The target is an EF-hand domain-containing protein from the fungal genus Trametes, and the sequence used here may be only one domain of it. EF-hands are helix-loop-helix units that often bind calcium.

Target sequence: MSFYLKHRNFKVMASIFKISTGDRHSIRWEDFVHTMSALGFRYSTNKGSQRTFKPRRSELKPNFRCHEERQLDAYRQDVIAPKLTAHFGWTASSFKLKQ

The site lies mostly on helices. Y75, R76, D78, V79, P82 and K83 form one stretch, T85, A86 and H87 follow, and loop residues G89 and T91 sit at the edge. It mixes greasy patches with basic side chains, notably R76 and K83. The binder is an 86-residue minibinder that meets this surface with its helices 4 and 5.

Starting design: GEEEEEEEEKEEQKRIMQRAKELLESDEFKELFKKYGLEDILKSKKKKGPLAEALFDDFDPDKSKEENVEAMKKFLDNYLKAMGEQ

Predicted starting complex, target first:
Amino acid sequence: MSFYLKHRNFKVMASIFKISTGDRHSIRWEDFVHTMSALGFRYSTNKGSQRTFKPRRSELKPNFRCHEERQLDAYRQDVIAPKLTAHFGWTASSFKLKQ
Amino acid sequence: GEEEEEEEEKEEQKRIMQRAKELLESDEFKELFKKYGLEDILKSKKKKGPLAEALFDDFDPDKSKEENVEAMKKFLDNYLKAMGEQ
């Protein structure tokens, strides 16, 4: 299943999944949250820096948890990518730019 | 107050470390890593890579070692399936 994302959100996922060589960049937390919202998740806080993304629809998708950071650097994105893949089956081929 | 909160944090950290030790020493965990060819991660004293960090990020000290191993197995199965099926 493919997601068609507007440029703003596509840039976030293109960086996380390294869709093209030049796509990797630091990601502001707010842009990651905005992108996850566009993918159908609502966002809630937990204790400390823990954050939870819950699917809005009554689907059999698990919650996704990660730690909030002001900026997600390359290493943090490399940790996040396999978590998204394991939880949701997302890969680089899952995301396409919406025209 | 603060002394009670600090002591509770120390006890919680000690509990988490003990639970992690029990997991890492278990036969179930070792067999899982052998099955997926990940034994070298266990032998290394070097900083773990991002995939290893992703795998251990969901460790739950309130779950049994068997439950945590099953969760790790599910993570690895789902990850490898997605990467192979493209």

Every structure and binding effect described here is a computer prediction, not a laboratory result. Each candidate is compared with the parent sequence, meaning the best design up to that point.

The first candidate carried I41→K + E53→Y. I41, on helix 3, had no steady contact with the target. E53, on helix 4, hydrogen-bonded to the target's Y75, packed against Y75 and V79, and formed a salt bridge with R76. The pair was predicted to weaken binding, and the parent sequence stayed as it was. Y53 kept only its packing on V79. Losing a negative charge beside R76 is a likely cause, though I41→K came along with it.

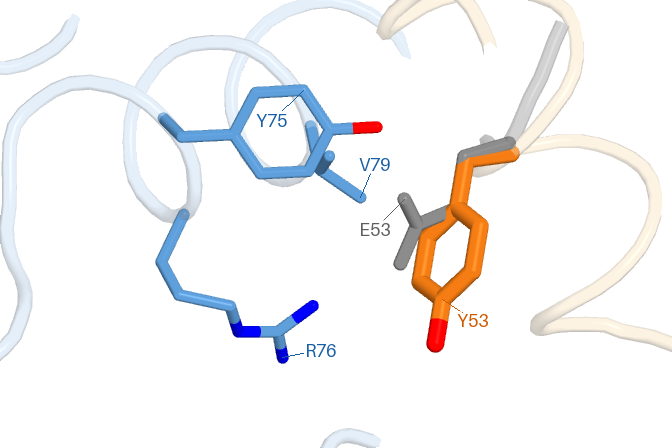
Close-up of E53→Y, with the old side chain in gray, the new one in orange and the target's Y75, R76 and V79 in blue. Each close-up shows one of several predicted models, with close polar atoms joined by dashes; the discussion ignores those that don't recur across predictions.

Next came P50→L + L51→Y + A54→D, all on helix 4. P50 packed on the target's Y75, D78 and V79, L51 on P82, and A54 on V79, P82 and K83. The predicted affinity of this candidate trailed the parent's by a wide margin, so none of the three was kept. The model settled on no trustworthy binding arrangement, which leaves no new contacts to read. A larger, charged side chain at the snug position 54 may have hurt, but the three mutations cannot be separated here.

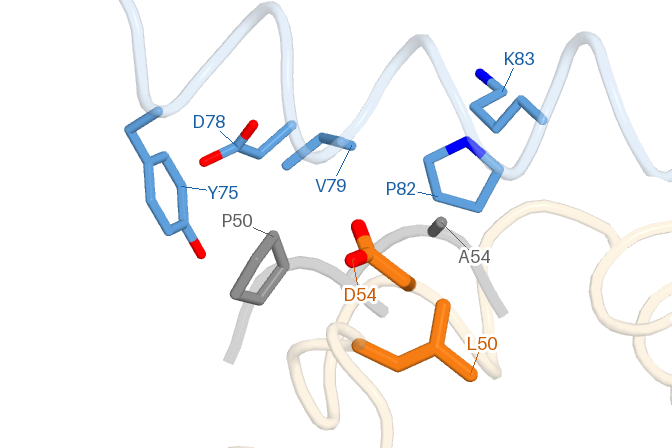
Close-up of A54→D and P50→L, with the variant laid onto the parent's pose near the target's Y75, D78, V79, P82 and K83.

Another candidate had a single mutation, D40→G, on helix 3, where D40 made no steady contact with the target. With G40 in place, the design was likely on a par with the parent sequence, which was left unchanged. G40 made no steady contact either, which fits a position away from the interface.

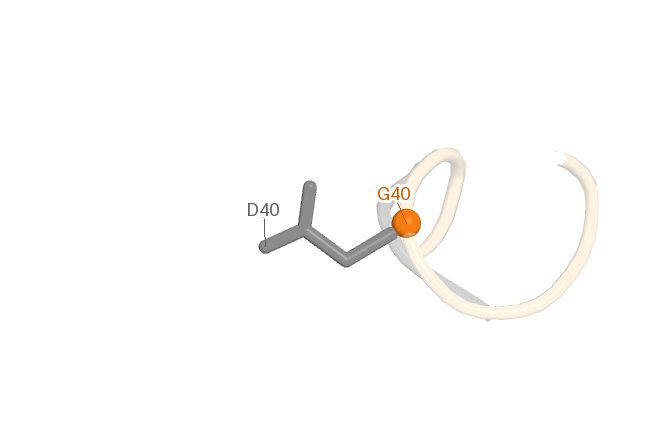
Close-up of D40→G, where no target residue is close enough to be drawn.

D57→E + G84→A followed. D57, on helix 4, packed on the target's K83 and formed a salt bridge with it, while G84, on helix 5, had no steady contact. This candidate was predicted to strengthen binding, and both mutations were carried forward. E57 formed salt bridges with both R76 and K83, and the binder's Y79 gained packing on A86. The longer acid probably reaches a second basic residue, although G84→A may have contributed too.

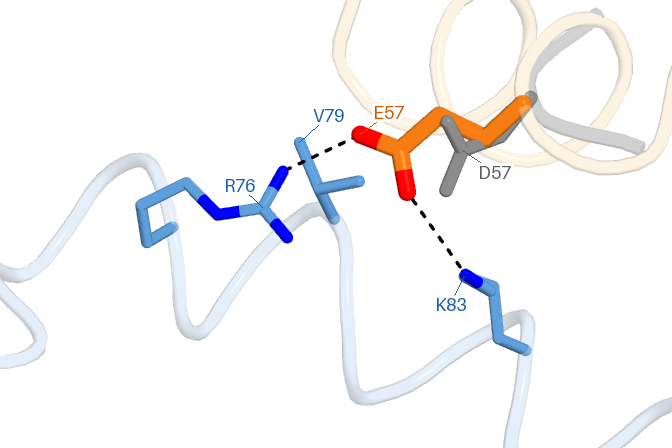
Close-up of D57→E beside the target's R76, V79 and K83.

On the new parent sequence, Y79→F changed a helix 5 residue that packed on the target's P82, T85 and A86. The predicted affinity of the variant roughly equaled the parent's, and Y79 stayed. F79 still packed on P82 and T85 but lost A86. The two side chains differ only by a hydroxyl, so the aromatic ring is probably what matters here.

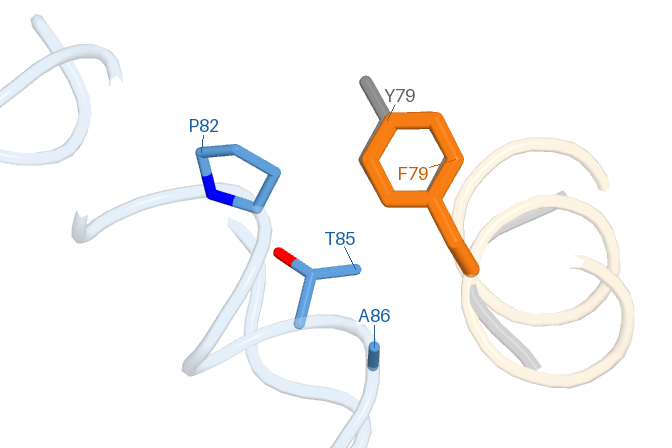
Close-up of Y79→F against the target's P82, T85 and A86.

K47→D + F75→A touched both binding helices. K47, on helix 4, packed on the target's Y75, and F75, on helix 5, packed on K83 and A86. The result was likely a much poorer binder than the parent sequence, and both mutations were dropped. No reliable pose emerged. Shrinking a large aromatic side chain to a methyl group may have cost packing, but the effect of K47→D is tangled up with it.

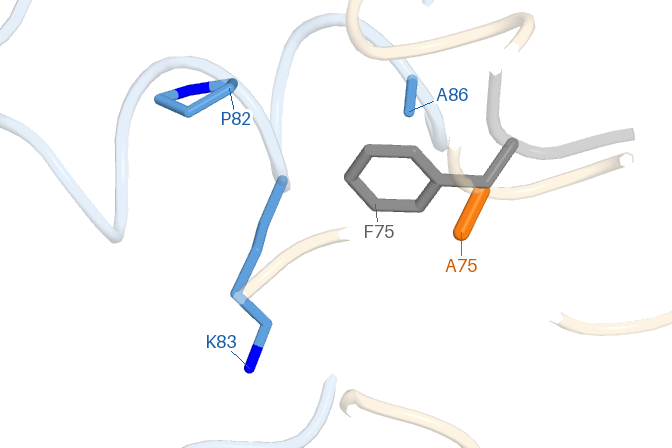
Close-up of F75→A, with the variant laid onto the parent's pose near the target's P82, K83 and A86.

A54→L stood alone. A54 sat on helix 4 against the target's V79, P82 and K83. This one mutation was predicted to weaken binding severely, so the alanine remained. The model again gave no dependable pose. Leucine is just as greasy as the site around it, so size is the likelier problem: there seems to be little room beyond a methyl group.

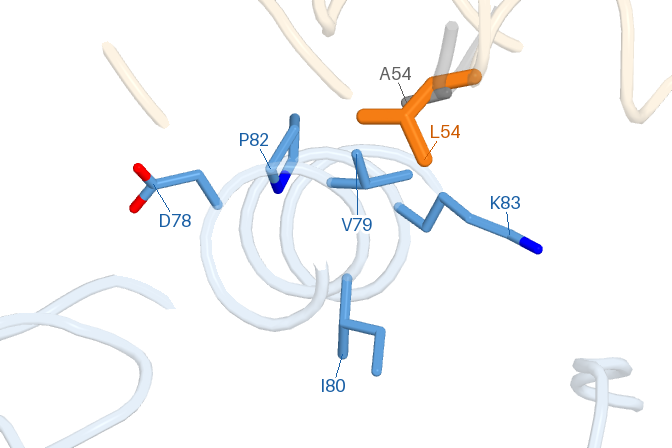
Close-up of A54→L, with the variant laid onto the parent's pose near the target's D78, V79, I80, P82 and K83.

D58→R was also a lone mutation on helix 4, replacing an aspartate that hydrogen-bonded to the target's H87. Its predicted affinity fell far short of the parent's, and D58 was retained. R58 found no steady contact, and the binder shifted: K48 lost its backbone hydrogen bond to Y75, L51 its packing on P82, and A54 its packing on V79. Turning a negative charge positive near the basic K83 is a plausible reason.

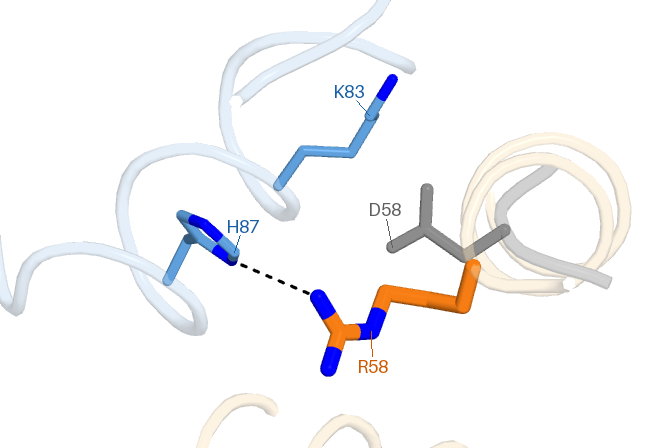
Close-up of D58→R near the target's K83 and H87.

E53→H + A82→L came next. E53, on helix 4, hydrogen-bonded to the target's Y75 and packed on Y75 and V79, while A82, on helix 5, packed on G89. The pair likely made a far poorer binder than the parent sequence, which was kept. Yet H53 held all of those contacts, and L82 even added packing on T85. Elsewhere, F75 gained P82, A54 lost P82, and Y79 lost A86. These modest shifts do not explain so large a predicted drop.

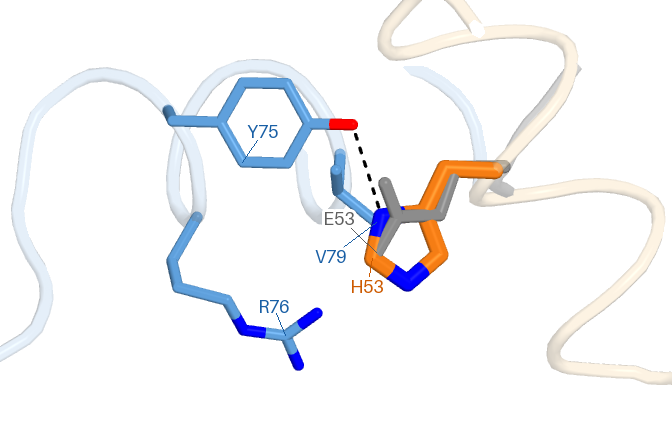
Close-up of E53→H near the target's Y75, R76 and V79.

L51→W + A54→E + F75→D altered three contact residues. L51 packed on the target's P82, A54 on V79, P82 and K83, and F75 on K83 and A86. Together they were predicted to weaken binding drastically, and none was adopted. No confident arrangement was found. Two new acids among largely greasy contacts could be to blame, but this candidate alone cannot say which mutation mattered most.

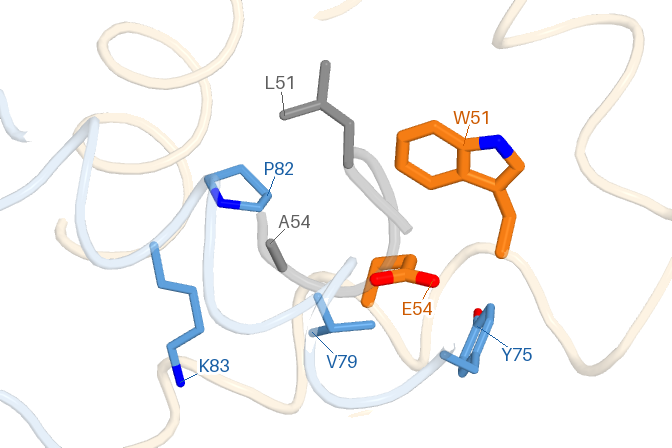
Close-up of A54→E and L51→W, with the variant laid onto the parent's pose near the target's Y75, V79, P82 and K83.

A54→E then appeared by itself, at the same alanine packed on the target's V79, P82 and K83. The predicted affinity trailed the parent's by a wide margin, and A54 stayed. Once more, the modelled complex was too uncertain to interpret. This isolates the mutation: glutamate at 54 was enough for a large predicted loss on its own. As with leucine, excess size is the simplest explanation.

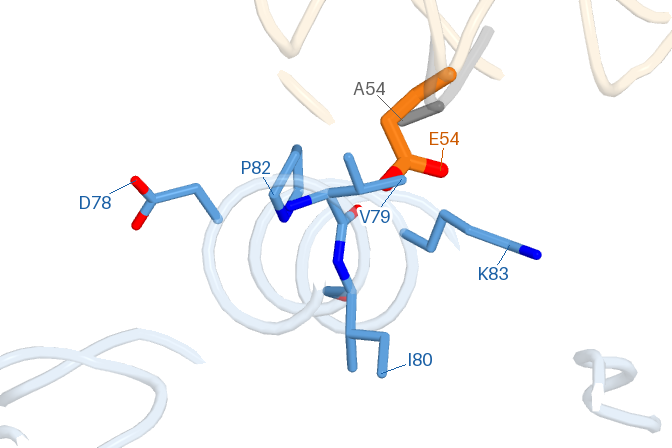
Close-up of A54→E, with the variant laid onto the parent's pose near the target's D78, V79, I80, P82 and K83.

Y79→N + Q86→Y changed helix 5 and the loop after it. Y79 packed on the target's P82, T85 and A86, and Q86 on T91. This was likely a far poorer binder than the parent sequence, so neither mutation was kept. N79 hydrogen-bonded to the backbone of P82 and packed on P82, but lost T85 and A86, and Y86 made no steady contact. F75 moved its packing from K83 to P82, and A82 lost G89. Loss of the aromatic ring at 79 is a reasonable suspect, given how well phenylalanine was tolerated.

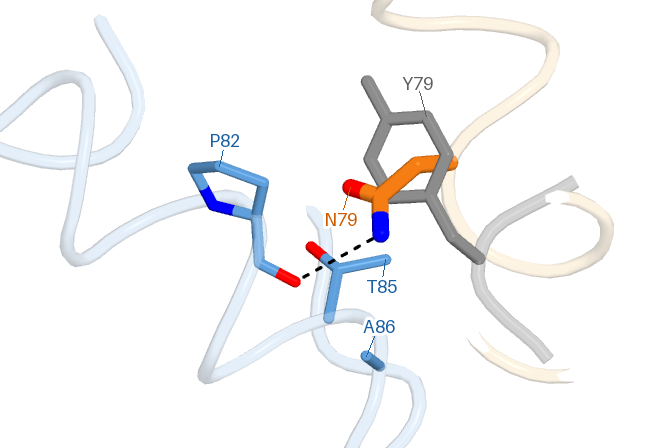
Close-up of Y79→N near the target's P82, T85 and A86.

K48→R + E53→Q + F75→N spanned both helices. K48 made a backbone hydrogen bond to the target's Y75, E53 hydrogen-bonded to Y75 and packed on Y75 and V79, and F75 packed on K83 and A86. The trio was predicted to weaken binding by a large amount, and the parent sequence carried on unchanged. With no credible pose, the contacts offer no explanation. Asparagine's lack of an aromatic ring may matter, but the mutations were not separated.

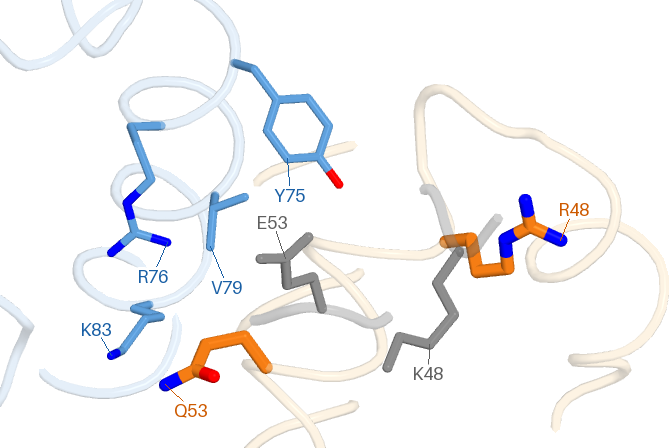
Close-up of E53→Q and K48→R, with the variant laid onto the parent's pose near the target's Y75, R76, V79 and K83.

G49→M replaced a helix 4 glycine that only grazed the target's Y75. The predicted affinity was about equal to the parent's, and G49 was kept. M49 touched Y75 just as lightly. Next to it, K48 exchanged its backbone hydrogen bond to Y75 for packing on the same residue, so that hydrogen bond seems dispensable.

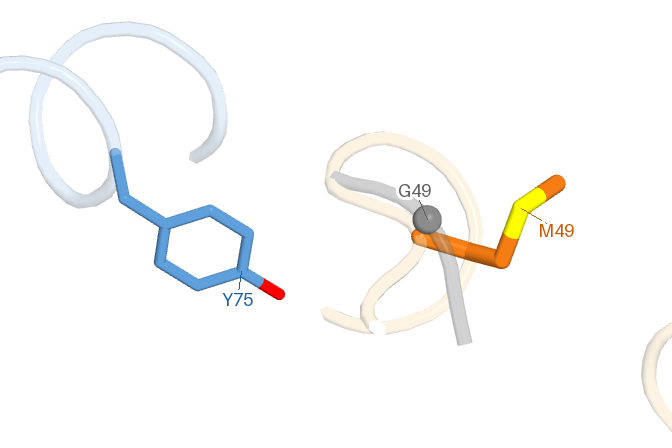
Close-up of G49→M beside the target's Y75.

E57→R + D58→S + Y79→D hit three contact positions. E57 formed salt bridges with the target's R76 and K83, D58 hydrogen-bonded to H87, and Y79 packed on P82, T85 and A86. The triple mutant was likely a far poorer binder than the parent sequence, and all three mutations were discarded. The model could not place it with confidence. An arginine facing R76 and K83 would be expected to repel them, though the other two changes may also have contributed.

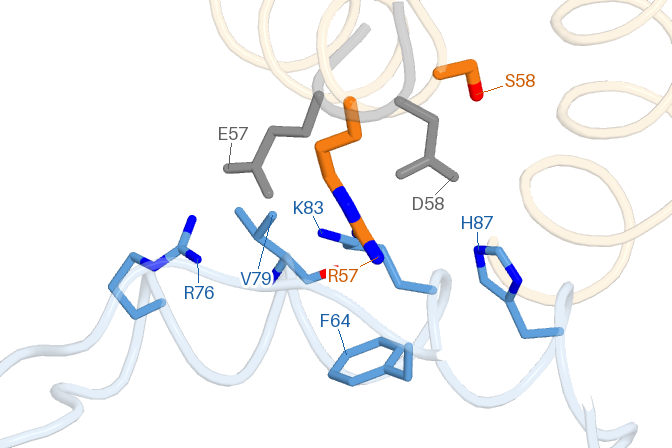
Close-up of E57→R and D58→S, with the variant laid onto the parent's pose near the target's F64, R76, V79, K83 and H87.

K48→I was a single mutation on helix 4, where the backbone of K48 hydrogen-bonded to the target's Y75. It was predicted to strengthen binding, and I48 joined the parent sequence. The new contacts do not explain why: I48 had no steady contact, L51 lost its packing on P82, and N78 lost its hydrogen bond to the backbone of A86. Removing a positive charge near a basic surface may help, but that is only a guess.

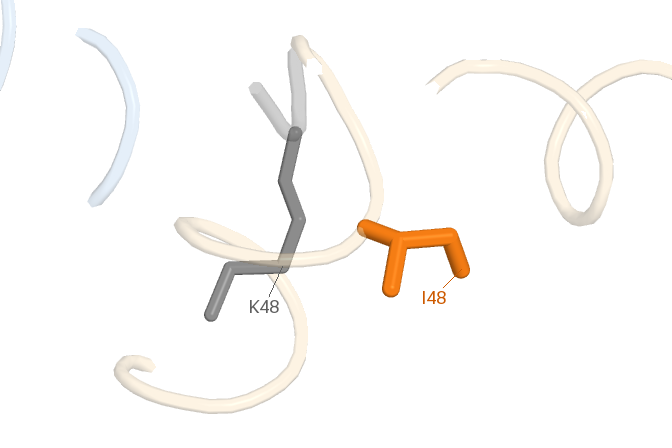
Close-up of K48→I, with the old binder laid onto the new pose and no target residue close enough to be drawn.

E53→R + E57→D + A82→S built on that. E53 hydrogen-bonded to the target's Y75, packed on Y75 and V79, and formed a salt bridge with R76. E57 formed salt bridges with R76 and K83, and A82 packed on G89. The predicted affinity was far below the parent's, and nothing was carried over. The binder adopted a different pose: R53 hydrogen-bonded to and packed on H67, D57 engaged Q50, C66 and H67, and S82 scarcely met P82. R53 also lay close to R76, and repulsion between these like charges may have helped to disrupt the original arrangement.

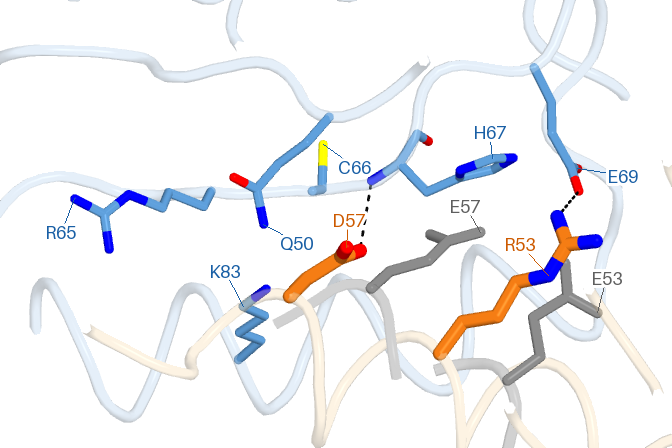
Close-up of E57→D and E53→R, with the old binder laid onto the new pose near the target's Q50, R65, C66, H67, E69 and K83.

Q13→R + P50→I + F56→L combined one interface change with two outside it. P50 packed on the target's Y75, D78 and V79, while Q13, on helix 1, and F56, on helix 4, had no steady contact. The triple mutant was likely a better binder than the parent sequence, and all three mutations were kept. I50 still packed on D78 and V79 but not Y75. E53 lost its salt bridge with R76, and A54 its packing on P82. The contacts do not account for the predicted gain, nor can it be assigned to any one mutation.

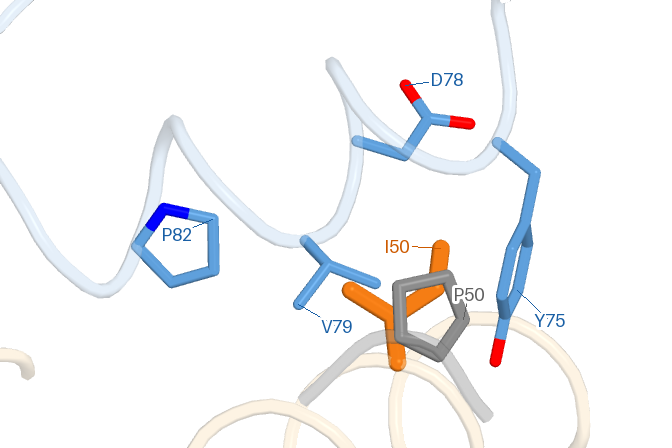
Close-up of P50→I near the target's Y75, D78, V79 and P82.

F75→Y + N78→D changed two helix 5 residues. F75 packed on the target's K83 and A86, and N78 on A86. The pair was predicted to weaken binding, and the parent sequence stood. Y75 and D78 kept the same packing, and M83 added a contact with T85, so the contacts leave the predicted loss unexplained.

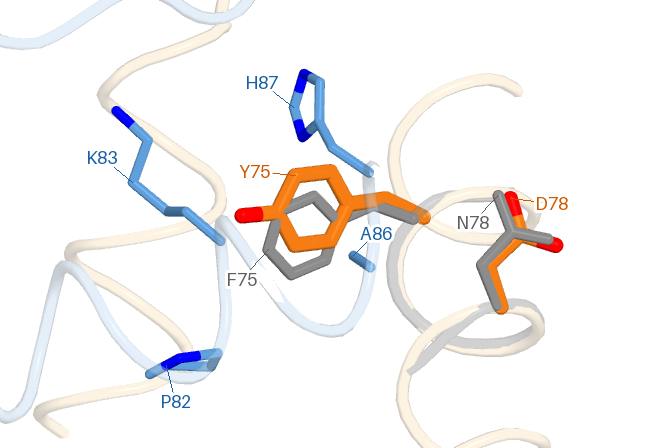
Close-up of F75→Y and N78→D near the target's P82, K83, A86 and H87.

That was the last candidate. The best design overall is therefore the one that introduced Q13→R + P50→I + F56→L, on top of K48→I and D57→E + G84→A. It is predicted to bind far better than the starting design, with a confidently modelled interface.

Final design: GEEEEEEEEKEERKRIMQRAKELLESDEFKELFKKYGLEDILKSKKKIGILAEALLEDFDPDKSKEENVEAMKKFLDNYLKAMAEQ

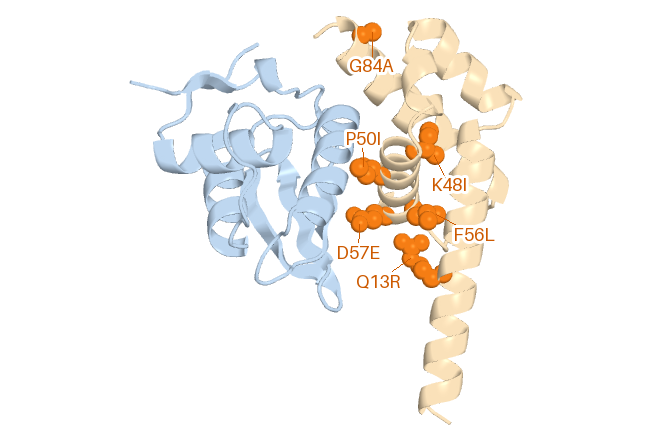
The whole final complex, with the target in pale blue, the binder in pale orange and the side chains that differ from the start shown as orange spheres.

What does this target want from a binder? The predictions favor a small residue at binder position 54. Leucine and glutamate each brought a large predicted loss alone, and aspartate appeared in a candidate that fared just as badly.

They also favor acids facing the target's basic side chains. E57 pairs with R76 and K83, and arginine at 58 was strongly disfavored on its own. Every replacement of E53 came in a candidate predicted to be worse, but never alone, so the case for keeping it is good rather than proven.

On helix 5, position 79 calls for an aromatic ring: phenylalanine matched tyrosine, while asparagine and aspartate appeared only in much poorer candidates. Phenylalanine looks safest at 75, where every substitute came in a losing combination. Position 50 accepts isoleucine against D78 and V79, and isoleucine at 48 was favored even without a steady contact. A82 and Q86 touch the edge at G89 and T91, but their own importance remains unresolved.

The things to avoid are bulk at 54 and positive charge on the part of helix 4 that faces R76 and K83. K46, which sits close to the target's K18 in the final model, is a similar mismatch that remains untested.